Interviewer: The surface our nanobody covers spans helices, strands and loops of a YdhG-like domain-containing protein from Nocardioides.

The target's sequence is: MTEVEAYLETLAQADADIIRGYYTRALELVPEAIPARKYGMAALAYRDRGLVAIVVRAHGFSLCPFGSAPIERAAWLLGGLPTSSGAVRFTADRLIPPAAFDQMVLDSREGIDARLTRS

The starting binder's sequence is: QLQLVESGGGLVQAGGSMRLSCAASGFTIYPVTGWHRQAPGKQRELVAKIFDSFTYYDDSVKGRFTISRDNTKNTVYLQMNSLKVEDTAVYYCAAYVWTGDKARRYWGQGTQVTVSS

Modelled complex:
């Protein structure tokens, strides 16, 4: 059982289903992603770096694309969803728009590729 | 030691079906396993991947190929239906083995699939 599935099994079915939907999309966008644990979160990793993680919080969900730049660049697509430097918060009633999710995942991948190419 | 052994390849006519198997020895073929293929003169490409309840398929095989896992046999399968000449390749099984938080990918030796028109 991967870190992702182990985490999802601790959740209510409705919450787990939301996260599965987003991770399924992330795998379509970044086929090389694999499950891992990053910074204590169950996550999808790309080239051994955190790509995206989604966790349940007291009042919904938090999505971490492992960098502030993906969030900043997606801000105009988020429809006013609350953000911090490391996360986007959302709820079952107010999901992350598909275009914003896609852009954050692809930007996270590009950031990983750029850093690994420079080093 | 640690080995992946593919089987089930061979010659099949276009439109036909074939099932590949990948059996692991020396480790559990869990949690992440995938099938790759390499046609002559081409790079090896990911065809399908499975971990837990998640599956991925390349667009060229979606709807025709199905990846599945039998944990009791430590085996992953690739069911290939509606085969096309373009599916001709050596098919490789890949599995990830974790040491701590680091994953290492292991490859099988490959099995030839040839689709004739």
């Amino acid at each position: 059982m991967t870190e992702v599935e182990a985490y999802l099994e601790t959740l209510a079915q409705a919450d787990a289903d939301i996260i599965r939907g987003y991770y399924t999309r992330a795998l379509e966008l970044v086929p090389e992603a694999i499950p891992a644990r990053k910074y204590g979160m169950a996550a999808l990793a790309y080239r051994d770096r955190g790509l995206v993680a989604i966790v349940v919080r007291a009042h919904g969900f938090s999505l971490c694309p492992f960098g502030s730049a993906p969030i900043e660049r997606a801000a105009w697509l988020l429809g006013g969803l609350p953000t911090s430097s490391g996360a986007v918060r959302f709820t079952a009633d107010r999901l992350i728009p598909p275009a914003a999710f896609d852009q954050m995942v692809l930007d996270s991948r590009e950031g990983i590729d750029a850093r690994l190419t420079r080093s | 030691q640690l080995q992946l052994v593919e089987s089930g390849g061979g010659l099949v006519q276009a439109g036909g079906s074939m099932r590949l198997s990948c059996a692991a020895s020396g480790f559990t073929i869990y949690p992440v396993t995938g099938w790759h293929r390499q046609a002559p003169g081409k790079q090896r490409e990911l065809v399908a991947k499975i971990f837990d309840s998640f599956t991925y398929y390349d667009d060229s095989v979606k709807g025709r190929f199905t990846i599945s896992r039998d944990n009791t046999k430590n085996t992953v399968y690739l069911q290939m239906n509606s085969l096309k000449v373009e599916d001709t390749a050596v098919y490789y099984c890949a599995a990830y083995v974790w040491t701590g938080d680091k994953a290492r990918r292991y490859w099988g030796q490959g099995t030839q699939v040839t689709v004739s028109s």

Numbering runs sequentially along each chain, with no antibody scheme. How do the two meet?

Designer: The binder's CDR2 lies against the target's N-terminus and helices, CDR1 also reaches the N-terminus, and CDR3 sits by target Ile34 and Asp48. Every structure and outcome here is computed, with nothing measured in a lab. Each mutant is compared with the baseline, the best design so far.

Interviewer: Should the mutant with Pro31→Asp and Trp98→Ile bind worse than the starting design?

Designer: No, it is predicted to bind better, and becomes the baseline. In CDR1, Pro31 rests against target Thr2, which Asp31 only grazes. In CDR3, the smaller Ile98 trades target Ile34 for Pro35, and binder Lys102 loses its salt bridge to target Asp48. These contacts don't readily explain the gain, and neither edit can take sole credit.

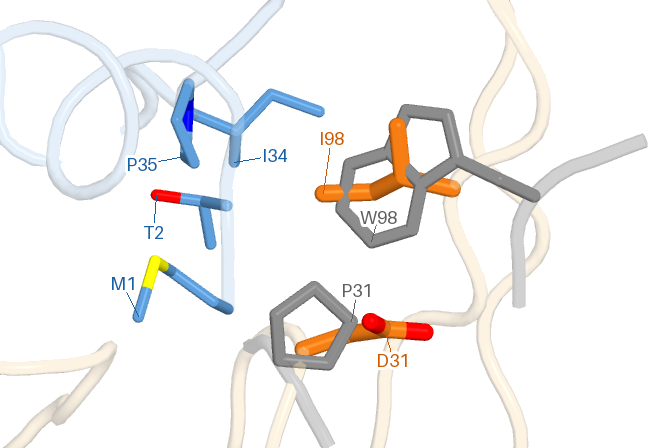
Trp98→Ile and Pro31→Asp, with old side chains gray, new ones orange, and target Met1, Thr2, Ile34 and Pro35 blue. Throughout, dashed lines are the polar contacts of just the one model drawn; only those that persist from model to model count as bonds in the text.

Interviewer: Any binding benefit from Val32→Ile?

Designer: None, it's a large predicted liability. Val32 in CDR1 sits against target Pro35, and with isoleucine the binder can't be placed reliably. There may be no room for the extra carbon, and valine stays.

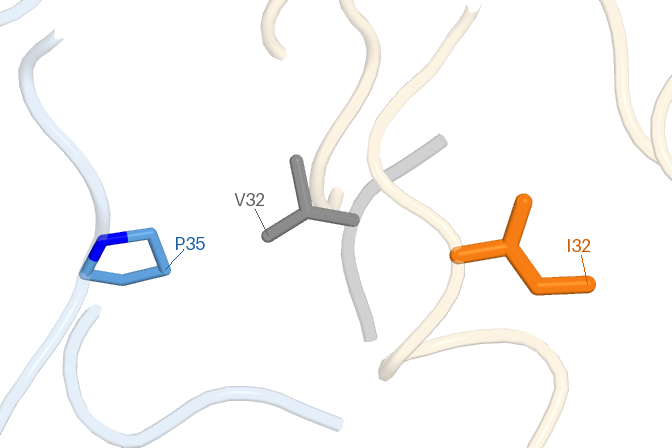
Val32→Ile beside target Pro35.

Interviewer: What is the net effect of Ala103→Ser?

Designer: A net gain in modelled binding, so it carries forward. Ala103 in CDR3 only brushes target Ile34 and Asp48. Serine hydrogen-bonds to Asp48 through both backbone and side chain, so its small hydroxyl seems well matched to that carboxylate.

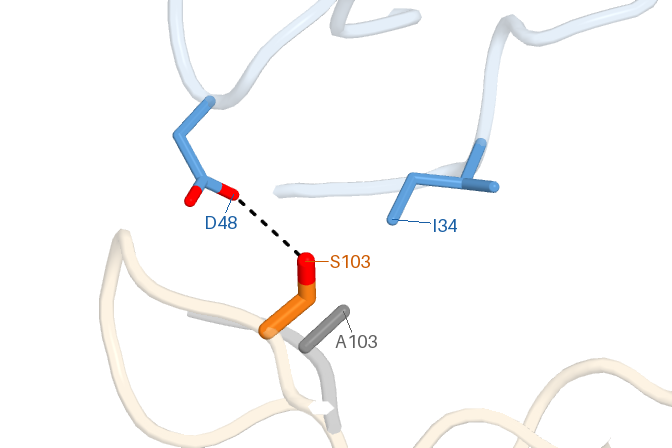
Ala103→Ser with target Ile34 and Asp48.

Interviewer: Would you expect Tyr56→Trp to weaken binding?

Designer: Yes, it's predicted to be worse than the baseline, so tyrosine stays. Tyr56 in CDR2 lies against target Glu28 and Pro31, while tryptophan keeps only Pro31. Binder Ile98 also loses target Pro35, suggesting that the larger ring shifts the fit.

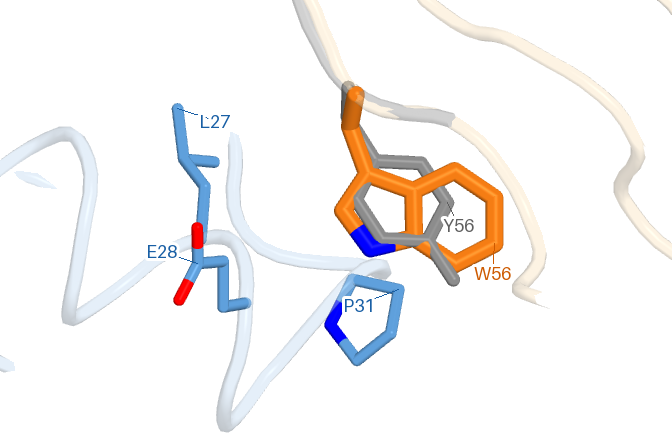
Tyr56→Trp near target Leu27, Glu28 and Pro31.

Interviewer: Any benefit from Tyr30→Phe with Tyr96→Asp?

Designer: Yes, a predicted benefit, and both join the baseline. Neither ring at CDR1 position 30 makes a lasting target contact. In CDR3, Tyr96 leans on target Ile34, which Asp96 hardly reaches. The contacts leave the improvement unexplained, and either edit could be responsible.

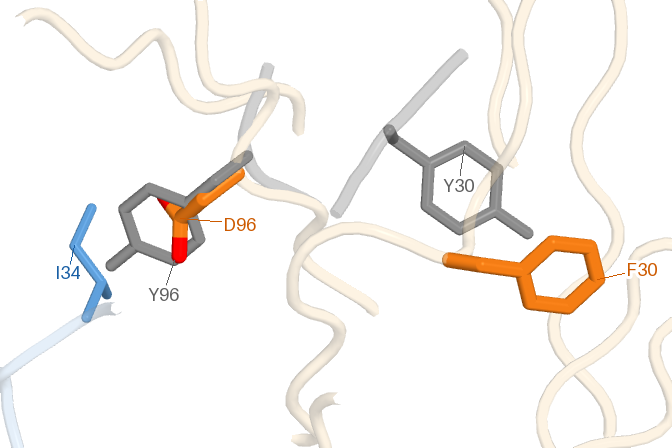
Tyr96→Asp and Tyr30→Phe, with target Ile34.

Interviewer: What do Asp52→Glu and Asp101→Gly do on balance?

Designer: They bring a large loss in predicted binding, and both are dropped. Asp52 in CDR2 hydrogen-bonds to target Thr2, while Asp101 in CDR3 rests against target Lys38 and bonds to it through its own backbone. The mutant has no dependable modelled placement. A longer acid might fit poorly, or glycine might loosen CDR3; this pair can't tell us which.

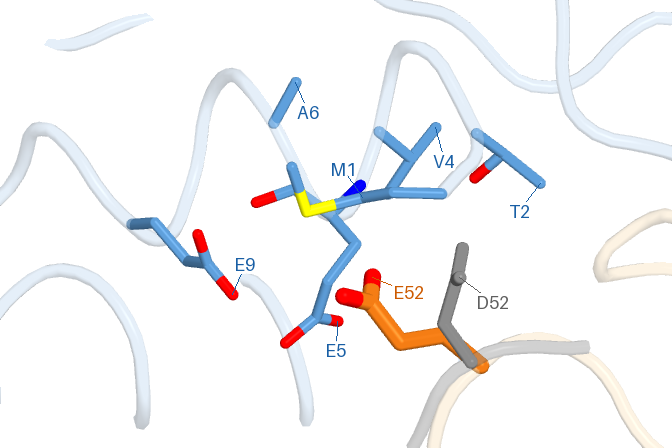
Asp52→Glu laid onto the earlier design's pose, with target residues including Met1, Thr2 and Glu5.

Interviewer: Should Asp52→Glu alone bind worse than the baseline?

Designer: Yes, far worse in the prediction, so this edit is harmful by itself. Yet glutamate keeps the same contacts: packing against target Met1, Thr2 and Glu5, hydrogen bonds to Thr2's backbone and side chain, and a like charge near Glu5. They don't explain the loss, though accommodating the longer chain may cost something. Aspartate stays.

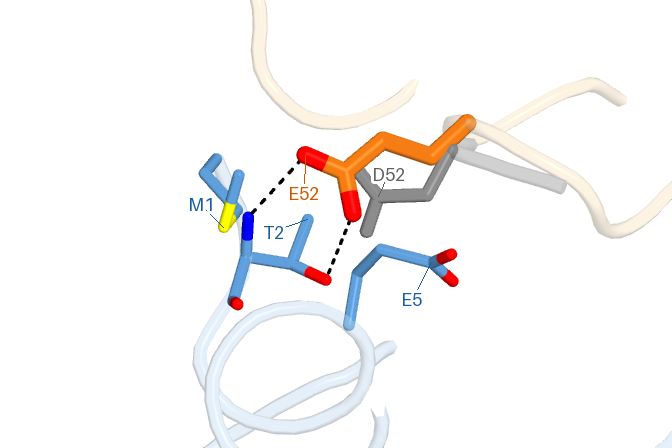
Asp52→Glu with target Met1, Thr2 and Glu5.

Interviewer: Does binding gain anything from Gly100→Lys with Ser103→Lys?

Designer: Nothing, the pair is a large predicted liability and is set aside. Gly100 in CDR3 skims target Arg37, while Lys100 finds no steady partner. Lys103 lies against target Ile34 but gives up serine's bonds to Asp48, and binder Asp101 loses its backbone bond to target Lys38. Added positive charge near Arg37 and Lys38 may also be unwelcome.

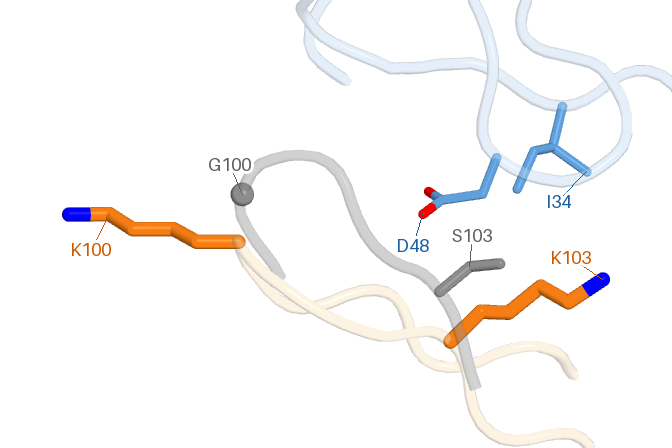
Ser103→Lys and Gly100→Lys, with target Ile34 and Asp48.

Interviewer: What is the net effect of Tyr56→Arg with Ser103→Thr?

Designer: A large computed loss in binding, so the baseline stands. Tyr56 normally covers target Glu28 and Pro31, and Ser103 bonds to target Asp48, but this mutant's position is too uncertain to read contacts from. Arginine lacks the aromatic ring and threonine adds a methyl beside the hydroxyl; either could spoil the fit.

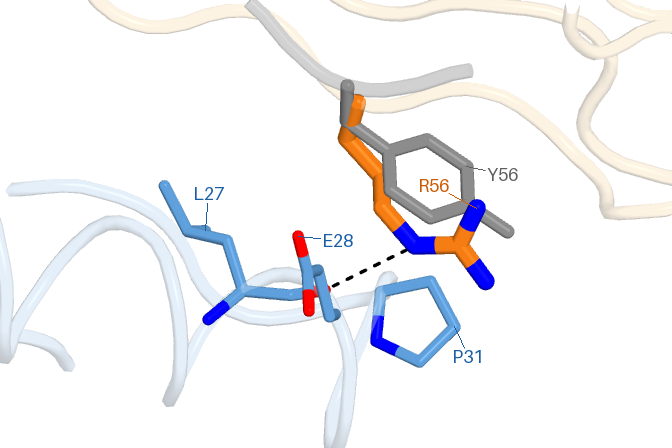
Tyr56→Arg near target Leu27, Glu28 and Pro31.

Interviewer: Is Asp52→Tyr expected to bind worse than the baseline?

Designer: Yes, it's expected to be far worse, and isn't kept. Aspartate's bonded arrangement at target Thr2 gives way to no convincing binding position. Tyrosine removes the like charge near target Glu5, but taken with glutamate, it suggests that this site needs a short side chain.

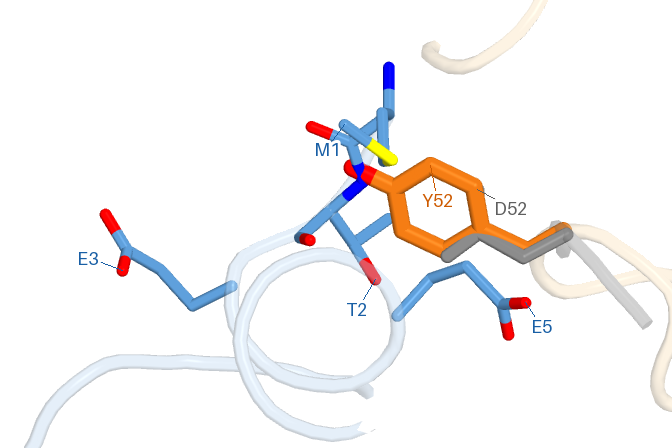
Asp52→Tyr laid onto the earlier design's pose, with target Met1, Thr2, Glu3 and Glu5.

Interviewer: Any benefit from Phe54→Met with Asp96→Thr?

Designer: None, predicted binding falls sharply and neither stays. Phe54 in CDR2 nestles among Val4, Leu8, Arg20, Tyr23 and Leu27 on the target's helices, whereas methionine reaches only Arg20 and Tyr23. Thr96, like aspartate, just grazes target Ile34. Binder Asp101 and Ser103 also lose their backbone bonds to the target. A poorly filled hydrophobic patch is a plausible cause, though the edits aren't separated.

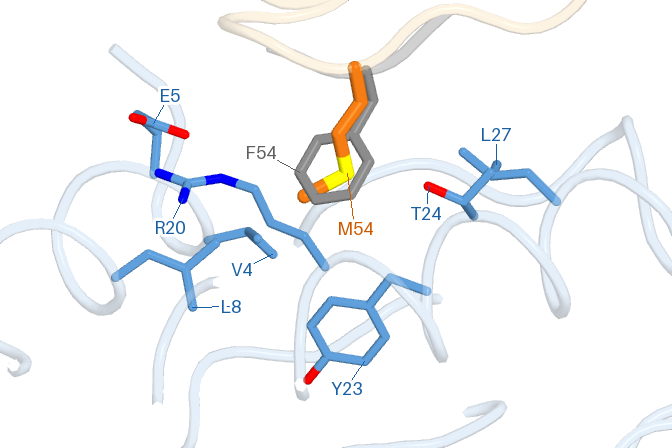
Phe54→Met among target residues including Val4, Leu8, Arg20, Tyr23 and Leu27.

Interviewer: Where do Asp101→Glu and Arg105→Trp leave binding overall?

Designer: At a large predicted loss, so both are dropped. In the baseline's CDR3, Asp101 holds target Lys38 and Arg105 forms a salt bridge with target Glu32. The mutant yields no trustworthy complex. Tryptophan can't make that salt bridge, but the longer acid may contribute too.

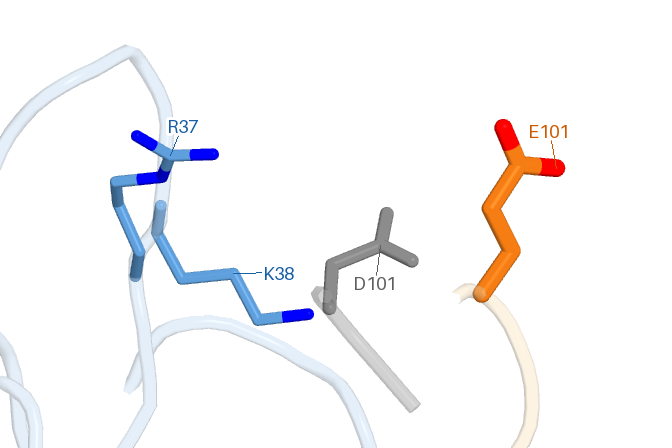
Asp101→Glu laid onto the earlier design's pose, with target Arg37 and Lys38.

Interviewer: Should Asp101→Glu with Ser103→Asn weaken binding?

Designer: Yes, it's modelled as worse than the baseline, which stands. Glu101 loses the backbone bond to target Lys38 and only brushes Arg37, Lys38 and Asp48. Asn103 exchanges the bonds to target Asp48 for contact with Ile34. Binder framework residue Lys62 gains a salt bridge to target Glu28, apparently too little to compensate.

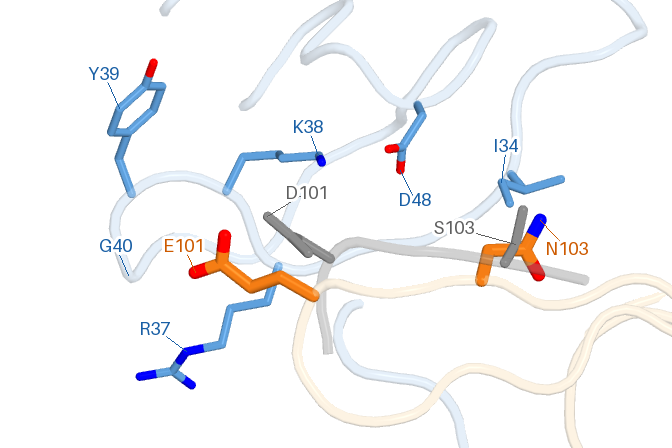
Asp101→Glu and Ser103→Asn, with target residues including Ile34, Arg37, Lys38 and Asp48.

Interviewer: Any binding benefit from Asp31→Thr with Ser103→Asn?

Designer: None, it's a predicted liability and isn't kept. Binder position 31 grazes target Thr2 either way. Asn103 again leaves target Asp48 for Ile34, and binder Asp101, though unchanged, loses its backbone bond to target Lys38. That suggests larger residues at 103 unsettle CDR3, although each comes with another edit.

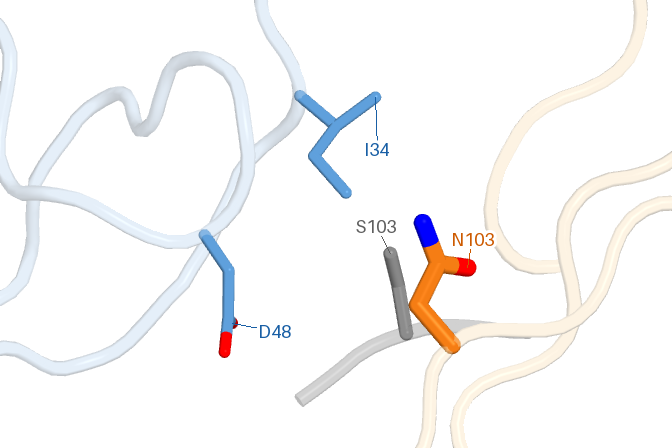
Ser103→Asn with target Ile34 and Asp48.

Interviewer: What is the net effect of Phe54→Gln?

Designer: A large loss in predicted binding, so phenylalanine stays. With a polar amide replacing the ring among target Val4, Leu8, Tyr23 and Leu27, the binder has no reliable placement. Like the methionine mutant, this suggests the patch favors a broad, nonpolar ring.

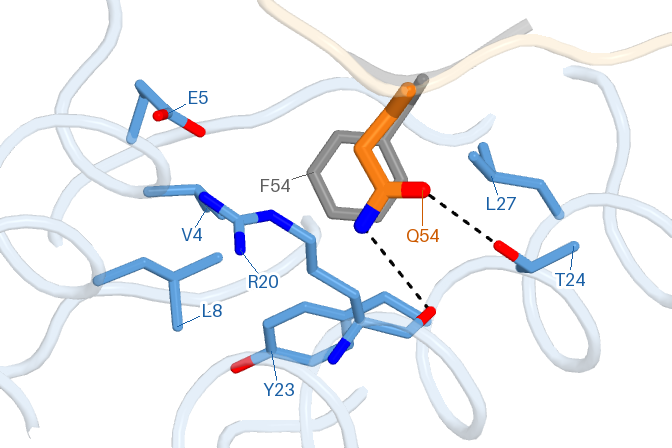
Phe54→Gln among target residues including Val4, Leu8, Arg20, Tyr23 and Leu27.

Interviewer: Should Ile29→Ser with Ile98→Leu bind worse than the baseline?

Designer: No, it's predicted to bind better, and both are kept. CDR1 position 29 has no consistent target contact before or after, while Leu98 switches from target Pro35 to Ile34. Binder Asp31 now rests against target Met1 and hydrogen-bonds to its backbone, and target Leu27 passes from binder Phe54 to Tyr56. The interface seems to resettle, with neither edit's share isolated.

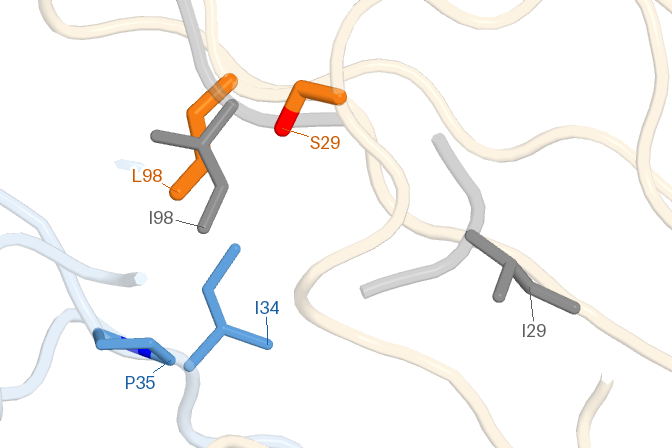
Ile98→Leu and Ile29→Ser, with target Ile34 and Pro35.

Interviewer: Which design ranks highest overall?

Designer: That one, which is predicted to bind far better than the start, with a confidently modelled interface. It carries Ile29→Ser, Tyr30→Phe, Pro31→Asp, Tyr96→Asp, Trp98→Leu and Ala103→Ser.

Its sequence is: QLQLVESGGGLVQAGGSMRLSCAASGFTSFDVTGWHRQAPGKQRELVAKIFDSFTYYDDSVKGRFTISRDNTKNTVYLQMNSLKVEDTAVYYCAADVLTGDKSRRYWGQGTQVTVSS

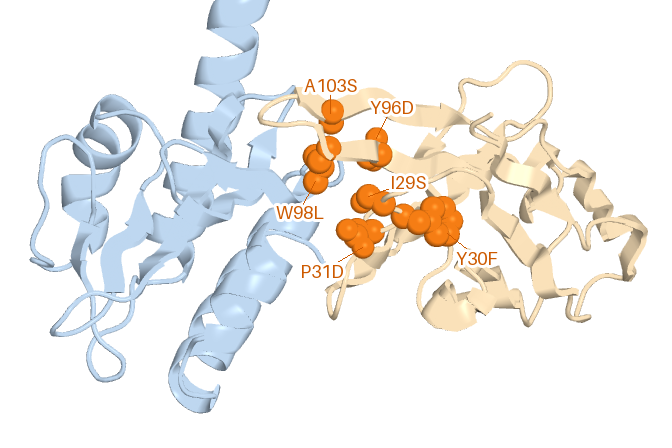
The whole final complex, with the target pale blue, the binder pale orange, and side chains that differ from the start as orange spheres.

Interviewer: So what does this target want from a binder?

Designer: In CDR2, the predictions favor a phenyl ring at 54 against the target's helices, a short aspartate at 52 bonding to target Thr2, and tyrosine at 56 over target Glu28 and Pro31. Binder Lys49 and Ser53 add hydrogen bonds and Phe51 adds packing, though no mutant tests them. In CDR1, compact Val32 suits target Pro35.

In CDR3, they favor serine's small hydroxyl at 103 for target Asp48. On evidence from paired edits only, they also favor aliphatic Leu98 against target Ile34, Asp101 by target Lys38, and positive Arg105 opposite target Glu32.

They argue against extra bulk at binder positions 32, 52 and 56, and probably 103, and against giving up the ring at 54. At 32 and 52, even one added carbon brings a large predicted loss in binding.